Scientist: How does a nanobody grip a mostly helical surface where greasy side chains lie among amides and charges? Covering the hydrocarbon helps, but burying a polar group without a partner costs energy. That is the problem on this bacterial killer suppression protein.

The target sequence is MEVLFATRKLQRRLNSMAELRKAYGDPMARKIALRLQQMSAARHLGDLRNLPGRWHELTGDLQDCLACDLAGPYRLIFRPTEESPPRSAGGGLDWSAVDSVTVTDIDDYH

The starting nanobody is QVQLVESGGGLVQAGDSLTLSCAASGRTDDILAMGWFRQHPGKEREFVASIILLARTTYYADSVKGRFTISRDDVKNMVYLQMNSLKPEDTAVYYCAAALGLFYSRGAENYNYWGQGTQVTVSS

The predicted pose of the binder on its target:
């Protein structure tokens, strides 16, 4: 699956394990790298739903975004790259129809 | 600095099996993928197989799918290529390679470190 980044700064930080460790420290760097490799290796979001990492849709101000677990209280935030992504009959995202995502943030749980 | 050392090459007959090994040493914590390439006489290196180390996803060239298996031993920092049903067309120098980047193509240009290679010869 295609994995893009919202900013060039984020893209540079997430380019290699050395850059990840420099920015986030070792436990966090390994978890970020794992999540990005899972995303890259998946055909679409549907392949992620049952993998470790608690891949799920967000609500409220982050509607149409998704998250997965990193180390400690942190999560990786991303969205479908397409502005108007395909919907399921239930109104959420059609995960099997999303094959390009954009990483937007790494944040902590509230 | 990463050093890669291949072993297990040799002369075998068509239909035989062979296992190649690649030992990684040095600053191996930065490695995110490892792969095998091969070079036939007078040709450029071609992709054989790769494994992304954290997600553990494997990729194969079409010419080796179903015959070759790449695997990893995390404890020993070893990557293996199990080669079954070998053909004379598999005769080449086999190279182990390691990548530091997070996103990979099958191209040799994405790999940062290379071993010296090990010869595999498959006779009729």
């Amino acid at each position: 699956m295609e994995v893009l980044f919202a900013t060039r700064k984020l893209q540079r930080r997430l380019n290699s394990m050395a850059e990840l460790r420099k920015a986030y420290g070792d436990p966090m760097a390994r978890k970020i790298a794992l999540r990005l490799q899972q995303m890259s290796a998946a055909r679409h979001l549907g392949d992620l739903r049952n993998l470790p990492g608690r891949w799920h849709e967000l609500t409220g101000d982050l509607q149409d975004c998704l998250a997965c677990d990193l180390a400690g209280p942190y999560r990786l935030i991303f969205r479908p790259t397409e502005e108007s992504p395909p919907r399921s009959a239930g109104g959420g995202l059609d995960w099997s129809a999303v094959d390009s995502v954009t990483v937007t943030d790494i944040d902590d749980y509230h | 600095q990463v050093q890669l050392v291949e072993s297990g090459g040799g002369l075998v007959q068509a239909g035989d099996s062979l296992t190649l090994s690649c030992a990684a040493s040095g600053r191996t914590d930065d490695i995110l993928a490892m792969g095998w390439f091969r070079q036939h006489p007078g040709k450029e290196r071609e992709f054989v197989a790769s494994i992304i180390l954290l997600a553990r996803t494997t990729y194969y060239a079409d010419s080796v799918k179903g015959r070759f298996t790449i695997s990893r031993d995390d404890v020993k920092n070893m990557v293996y290529l199990q080669m079954n049903s070998l053909k004379p067309e598999d005769t080449a120098v086999y190279y182990c390679a390691a990548a530091l980047g997070l996103f990979y193509s099958r191209g040799a240009e994405n790999y940062n470190y290379w071993g010296q290679g090990t010869q595999v010869t498959v006779s009729s």

Colleague: All structures and binding outcomes here are predictions, with no measured affinities behind them. Numbering is sequential along each chain, not an antibody scheme.

The binder's CDR1 loop meets target Met17, Arg21 and Gln37. CDR2 lies along the target helix running from Ala33 to Ala41, and CDR3 reaches target Asn15, Leu36 and the strand residues Val3 and Phe5. Each design is compared with the template, the best so far.

Scientist: What does D30T/A55V/L102V do?

Colleague: It is predicted to be severely damaging, with no reliable bound arrangement. In the template, binder Asp30 forms a salt bridge with target Arg21, Ala55 lies against target Gln37 and Gln38, and Leu102 against target Asn15 and Ala33. All three replacements branch near the backbone, which might strain the loops, but no single edit can be blamed.

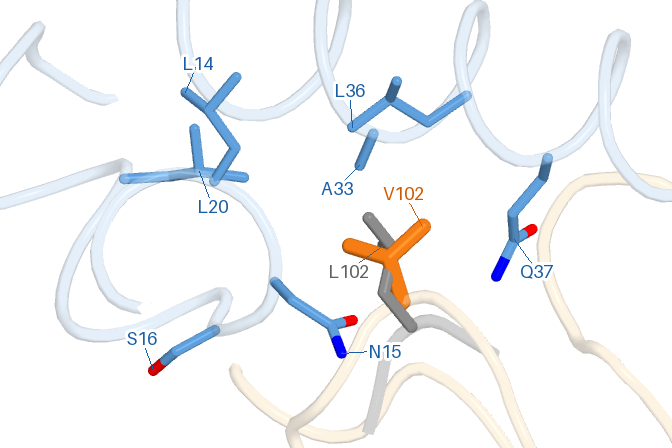
L102V near target Asn15, Ala33 and Leu36, with the old side chain gray, the new one orange and target residues blue. In every panel, a dashed line is a polar contact in that particular model; some don't hold up in repeat predictions, and the text doesn't count them.

Scientist: And I52F/L102V?

Colleague: Predicted affinity is much higher. In CDR2, Ile52 packs only against target Gln37, whereas Phe52 also covers Ser40 and Ala41. In CDR3, Val102 keeps the backbone hydrogen bond to target Asn15 and trades Ala33 for Leu36. Broader nonpolar coverage plausibly helps, though neither edit is isolated. Both enter the template.

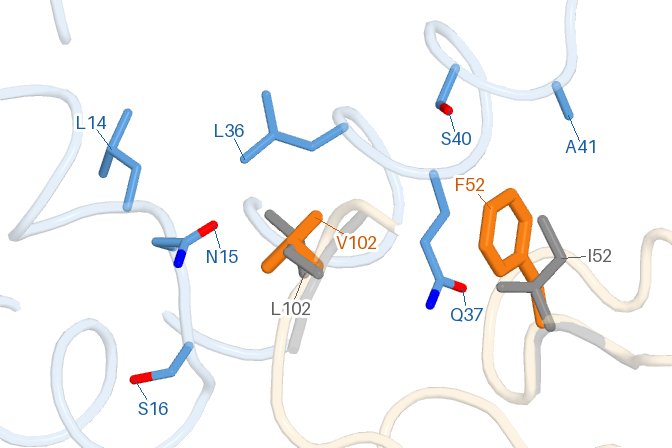
I52F/L102V with target Asn15, Leu36, Gln37, Ser40 and Ala41.

Scientist: What about L54A/A55G?

Colleague: The calculation strongly disfavors it and finds no convincing complex. Binder Leu54 normally covers target Ala33 and Leu34, while the backbones of residues 54 and 55 hydrogen-bond to target Gln37. Trimming both side chains probably removes packing and loosens this CDR2 turn.

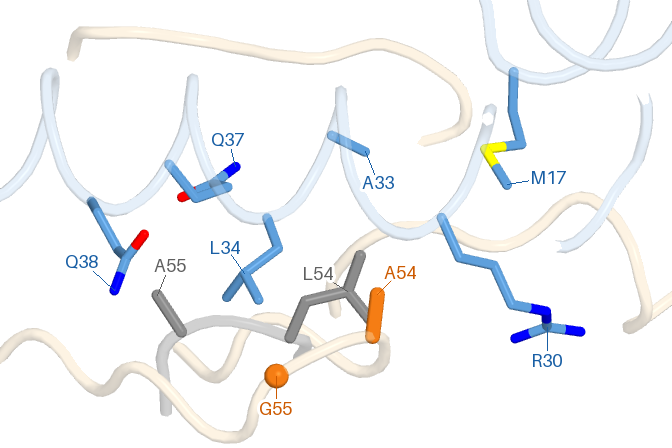
L54A/A55G beside target Ala33, Leu34 and Gln37.

Scientist: How does D30S/G101R/F103L compare?

Colleague: It scores level with the template, which stays. Binder Ser30 hydrogen-bonds to target Arg21, and neighboring Asp29 takes over the salt bridge. Arg101, like the glycine, only grazes target Asn15. Leu103 keeps phenylalanine's contacts with target Val3, Phe5 and Leu36 but loses Ser40.

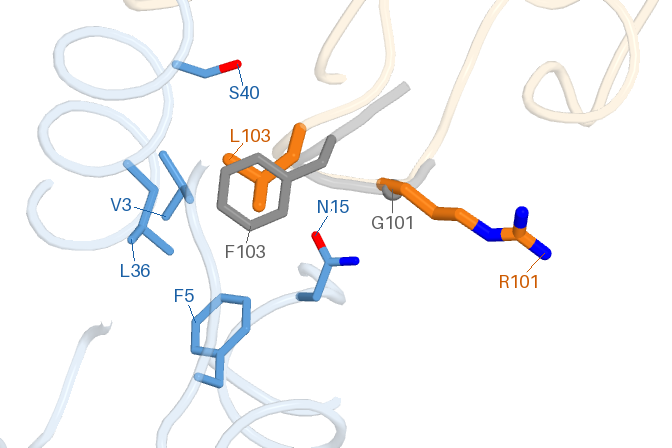
F103L/G101R near target Val3, Phe5, Asn15 and Leu36.

Scientist: What happens with L32V/F103S?

Colleague: The pair is predicted to be tolerated, without gain. In CDR1, Val32 preserves leucine's packing on target Met17 and its backbone bond to Gln37. Ser103 abandons the greasy target patch around Phe5 but gains a backbone hydrogen bond to Asn15, which may compensate.

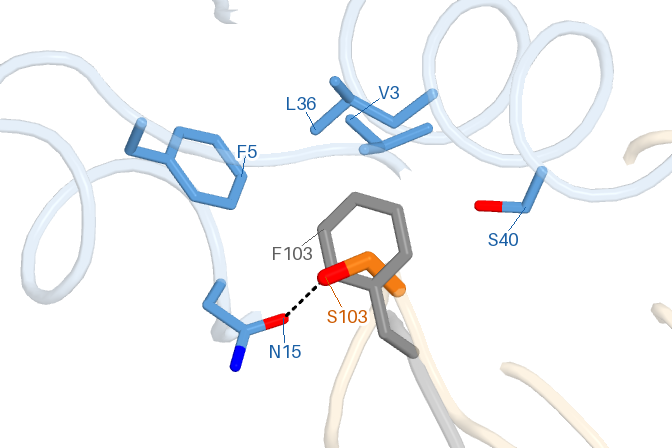
F103S with target Val3, Phe5, Asn15 and Leu36.

Scientist: And F52Y/L54T/T57Y, all in CDR2?

Colleague: That scores far below the template. Binder Tyr52 hydrogen-bonds to target Ser40 but loses Ala41. Thr54 adds a bond to target Gln37 but loses Ala33, and Tyr57 extends from target Ala41 to Gln38. Binder Phe103 also slips off target Leu36 and Ser40. The new polar bonds apparently cannot repay the disturbed packing.

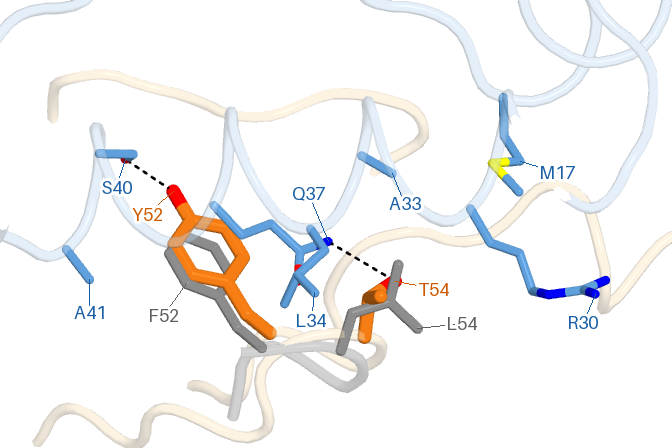
L54T/F52Y beside target Ala33, Leu34, Gln37 and Ser40.

Scientist: Where does T57A/Y59V/V102I land?

Colleague: Its predicted affinity is lower. Binder Ala57 scarcely reaches target Ala41, which threonine packs against, and Val59 loses tyrosine's faint contact with target Ser40 and Ala41. Ile102 adds target Ser16, Leu20 and Ala33 but loses the backbone bond to Asn15. Either loop could be responsible.

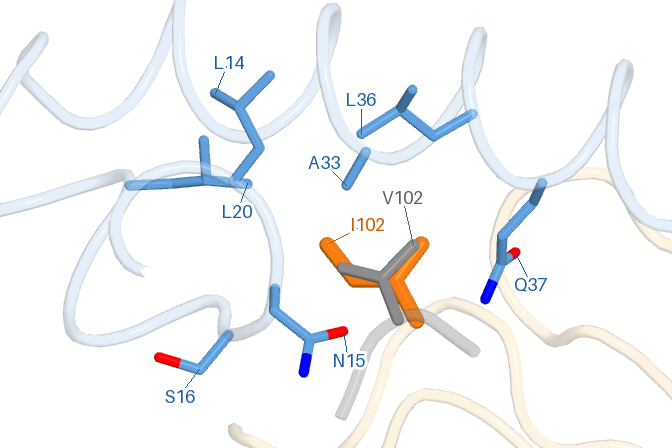
V102I among target Asn15, Ser16, Leu20, Ala33 and Leu36.

Scientist: What of L53I/T57S/V102I?

Colleague: The calculation sees little difference. Binder residue 53 only brushes target Gln37 either way, and Ser57 largely lets go of target Ala41. Ile102 packs on target Asn15 and Leu36, with its backbone now bonding to Gln37. So isoleucine here need not hurt, which casts some suspicion on Y59V in the previous design.

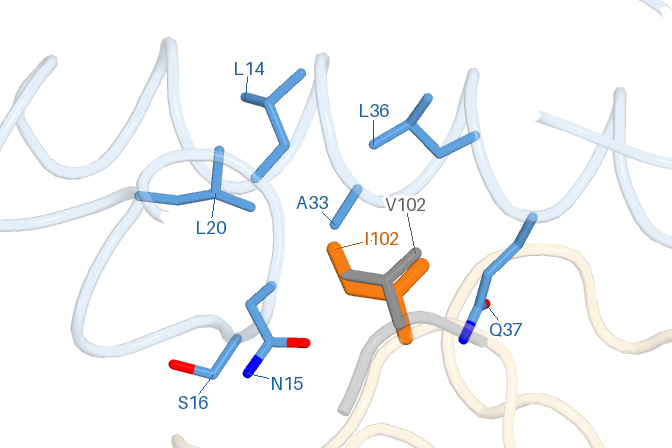
V102I with target Asn15, Leu36 and Gln37.

Scientist: How does D30E/F52L/T57V fare?

Colleague: Predicted affinity is essentially unchanged. Binder Glu30 makes only glancing contact, and Asp29 again pairs with target Arg21. Val57, shaped like threonine, keeps target Ala41. Leu52 retains only target Gln37, so phenylalanine's wider reach is dispensable in this combination.

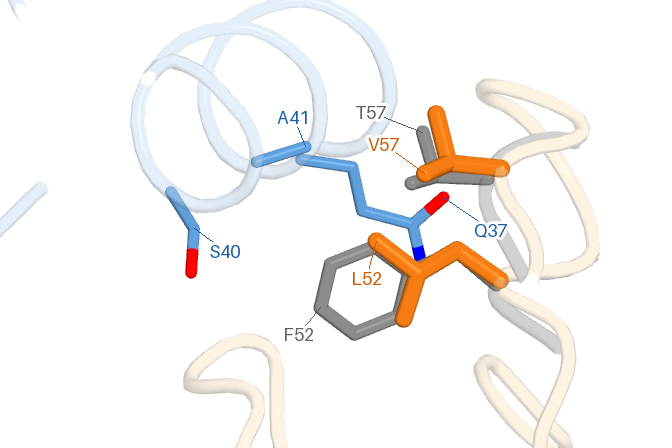
F52L/T57V beside target Gln37, Ser40 and Ala41.

Scientist: And F52Q/L100Y/F103E?

Colleague: Heavily disfavored by the calculation. Binder Gln52 hydrogen-bonds to the backbone of target Gln37 but leaves Ser40 and Ala41. In CDR3, Tyr100 stays as peripheral as leucine, while Glu103 loses all stable contact. A carboxylate is costly to strip of water and probably suits the greasy patch poorly, though Gln52 may share the blame.

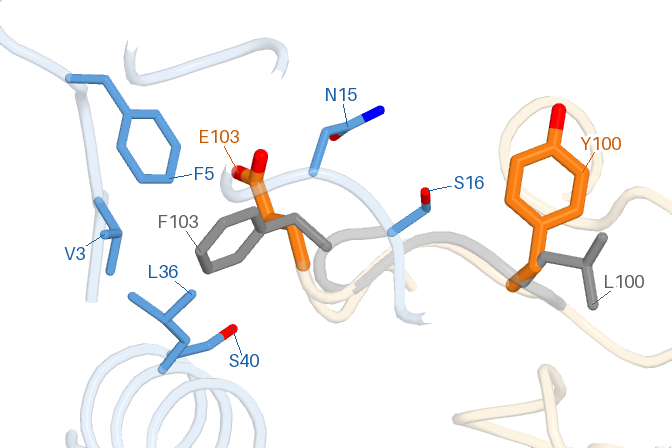
F103E/L100Y near target Val3, Phe5, Asn15 and Leu36.

Scientist: What does D30I/L32V/V102F give?

Colleague: It scores about even with the template. Binder Ile30 packs on target Ala18, leaving Arg21 to Asp29, and Val32 keeps leucine's contacts. Phe102 adds target Leu14, Leu20, Ala33 and Gln37, so there is room for a ring, but more contact brings no net predicted benefit.

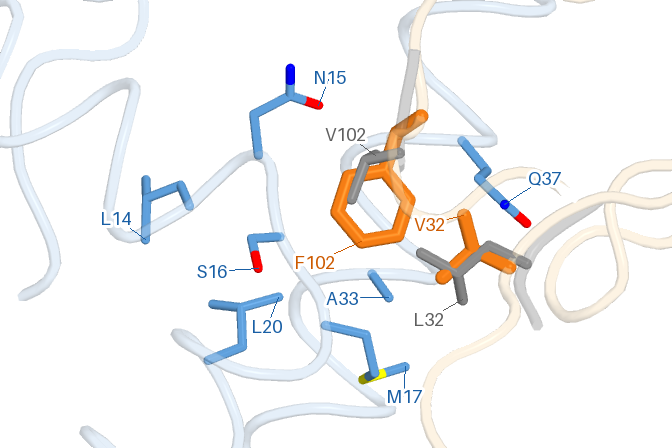
V102F/L32V with target Leu14, Asn15, Met17, Leu20 and Gln37.

Scientist: What about F52S/F103H?

Colleague: This pair is predicted to be damaging. Binder Ser52 keeps only target Gln37, and His103 only target Phe5. Since leucine at 52 and serine at 103 also shed contacts in tolerated designs, the trouble may be polarity at 52, or weakening both places together.

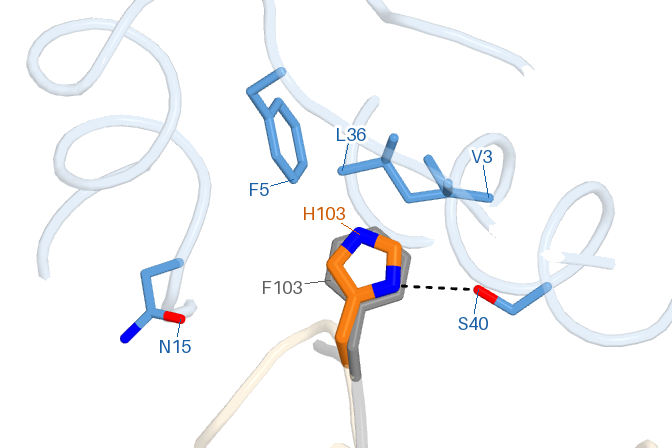
F103H near target Val3, Phe5 and Leu36.

Scientist: And F52Q/A55Y/G101N?

Colleague: It scores below the template. Binder Tyr55 keeps the backbone bond to target Gln37 and spreads onto Leu34, Gln38 and Ala41, while Asn101 remains marginal. Gln52 again loses target Ser40 and Ala41. A polar residue at 52 is a recurring suspect, though not tested alone.

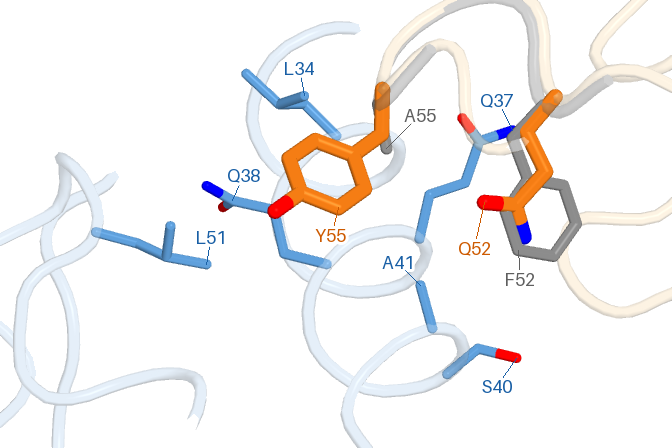
A55Y/F52Q with target Leu34, Gln37, Gln38, Ser40 and Ala41.

Scientist: How does L54Y/Y59M do?

Colleague: It is tolerated in the prediction, with no advantage. Binder Tyr54 keeps leucine's contacts and adds the target's Met17 and Arg30, though Phe103 leaves target Leu36 and Ser40. Met59 has no lasting contact, so losing tyrosine's light touch cannot by itself explain the earlier Y59V design.

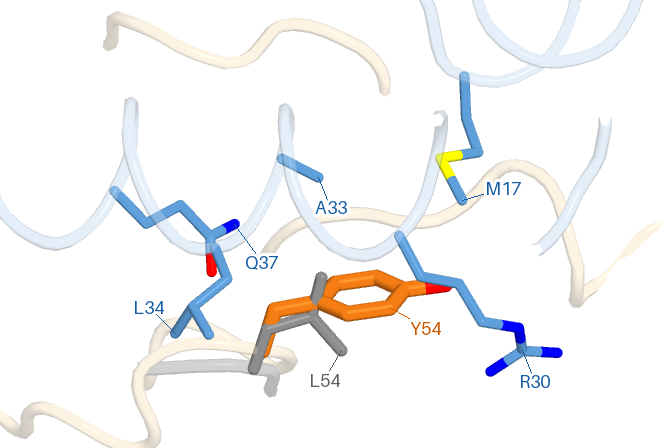
L54Y among target Met17, Arg30, Ala33, Leu34 and Gln37.

Scientist: What does D30N/L32A/F103L do?

Colleague: It is predicted to be advantageous. Binder Asn30 packs on target Ala18 and hydrogen-bonds to Arg21, while Asp29 supplies the salt bridge. Ala32 releases target Met17 but keeps its backbone bond to Gln37. Leu103 loses target Ser40, holds Val3, Phe5 and Leu36, and adds packing and a backbone bond at Asn15.

Smaller side chains may let the loops settle better. F103L also appears in an earlier neutral design, so the credit stays with the combination, and all three edits join the template.

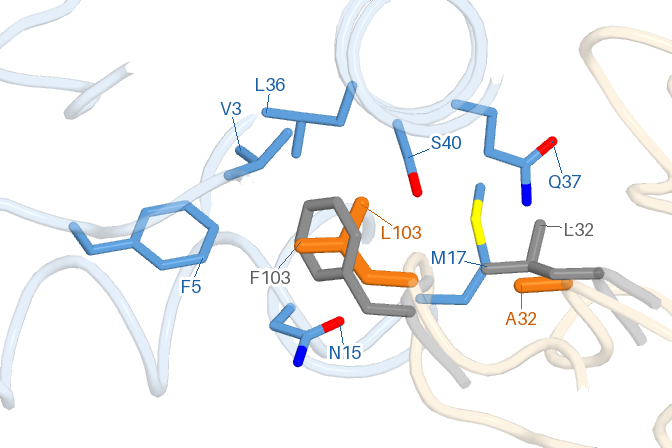
F103L/L32A with target Val3, Phe5, Asn15, Met17, Leu36 and Gln37.

Scientist: And F52D/A55V/L103I on that template?

Colleague: Predicted affinity is far lower, and no dependable binding geometry emerges. Aspartate puts a charge where binder Phe52 covers target Gln37 and Ser40. Valine may crowd the turn where Ala55 meets target Gln37, and isoleucine reshapes the side chain facing target Phe5. Both A55V designs lack a reliable complex, but each carries other edits.

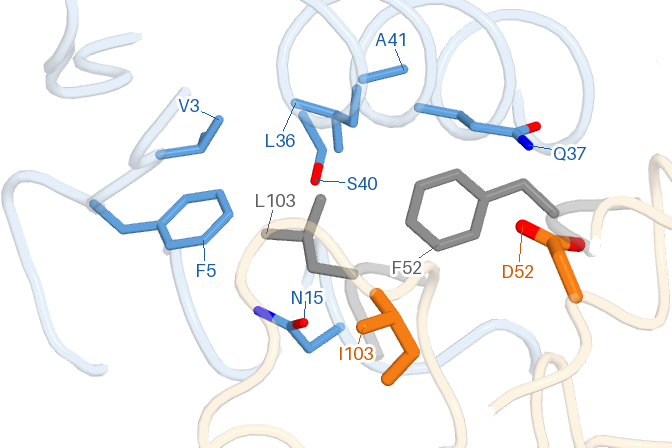
L103I/F52D near target Val3, Phe5, Gln37 and Ser40.

Scientist: What about D29F/L100E/G101L?

Colleague: The calculation has no real preference. In CDR1, Phe29 gives up the salt bridge but still packs on target Arg21. Binder Glu100 keeps leucine's backbone bond to target Met17, and Leu101 packs on target Asn15, which glycine hardly reaches. The salt bridge seems replaceable in this setting.

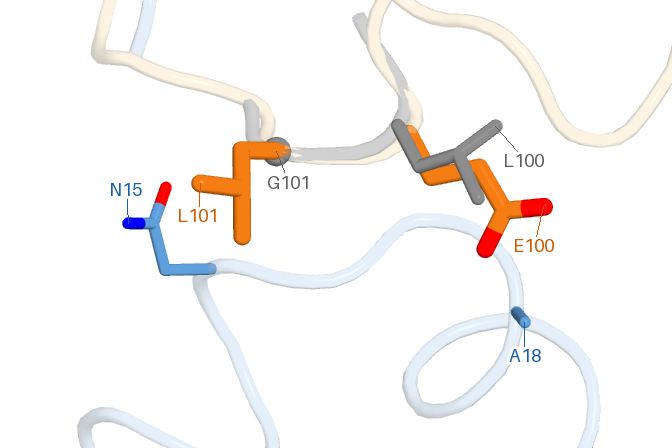
L100E/G101L beside target Asn15 and Ala18.

Scientist: How does R56G/L100E compare?

Colleague: It scores on a par with the template. Binder residue 56, in CDR2, has no persistent target contact as arginine or glycine. Glu100 again binds target Met17 through its backbone, which probably explains why the side chain matters little.

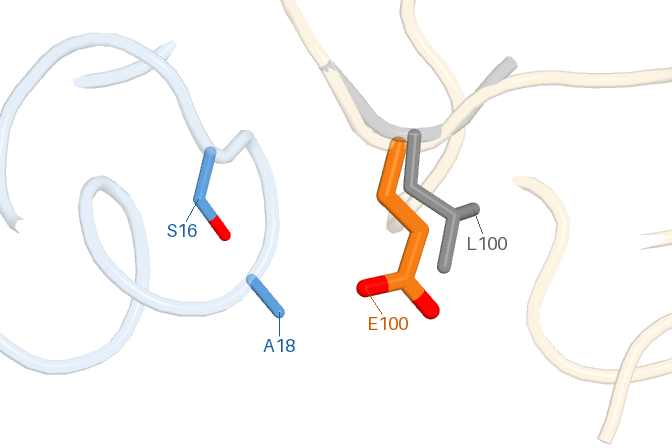
L100E near target Ser16 and Ala18.

Scientist: And L53I/T57S/G101L?

Colleague: Predicted affinity barely moves. Binder residues 53 and 101 only skim target Gln37 and Asn15 respectively, before and after. Ser57, lacking threonine's methyl, loosens its contact with target Ala41 at no evident cost.

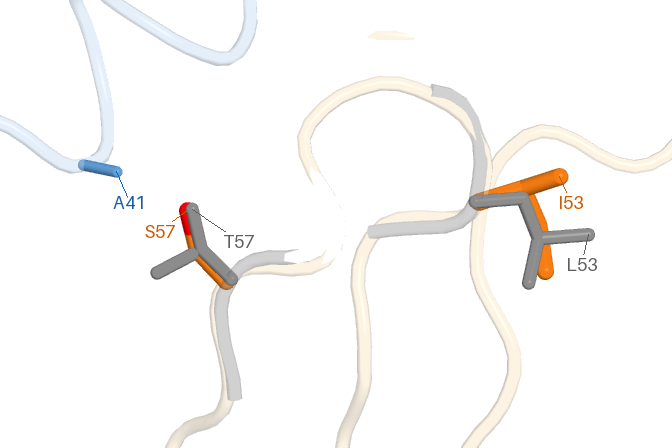
T57S/L53I with target Ala41.

Scientist: Which design is best overall?

Colleague: The one carrying D30N/L32A/I52F/L102V/F103L. It scores far above the start, and its interface is predicted with confidence, although binder Arg27 sits near the like-charged target Arg21.

Its sequence is QVQLVESGGGLVQAGDSLTLSCAASGRTDNIAAMGWFRQHPGKEREFVASIFLLARTTYYADSVKGRFTISRDDVKNMVYLQMNSLKPEDTAVYYCAAALGVLYSRGAENYNYWGQGTQVTVSS

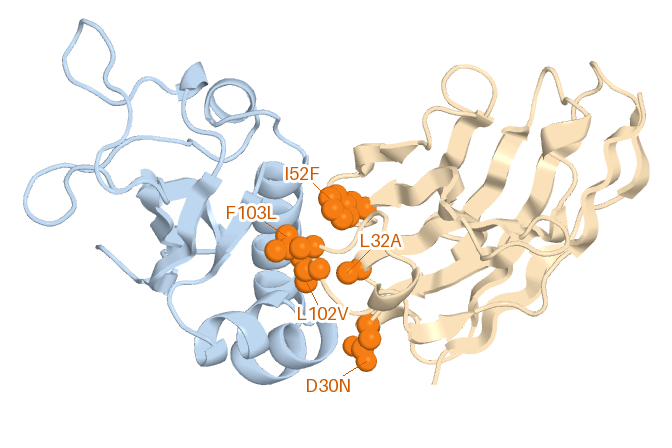
The whole final complex, with the target pale blue, the binder pale orange and side chains that differ from the start as orange spheres.

Scientist: So what does this target want from a binder?

Colleague: The predictions favor nonpolar packing around backbone hydrogen bonds. Target Gln37 is the hub, bonded by binder residues 32, 54, 55 and 102, while CDR3 also holds target Asn15 and Met17. The favored side chains are a hydrophobe at 52, phenylalanine in the best design; leucine or tyrosine at 54 over target Ala33 and Leu34; and alanine at 55. Valine suits 102, though larger hydrophobes fit, and leucine suits 103 against target Val3, Phe5 and Leu36. In CDR1, the best combination has a small residue at 32, with Asp29 and Asn30 facing target Arg21. Binder positions 53, 56, 100 and 101 look permissive.

The calculation disfavors designs with a polar or charged residue at 52, a shrunken 54, a replacement for Ala55, or glutamate or histidine at 103. These are inferences from combined edits, and extra contacts alone do not guarantee higher predicted affinity.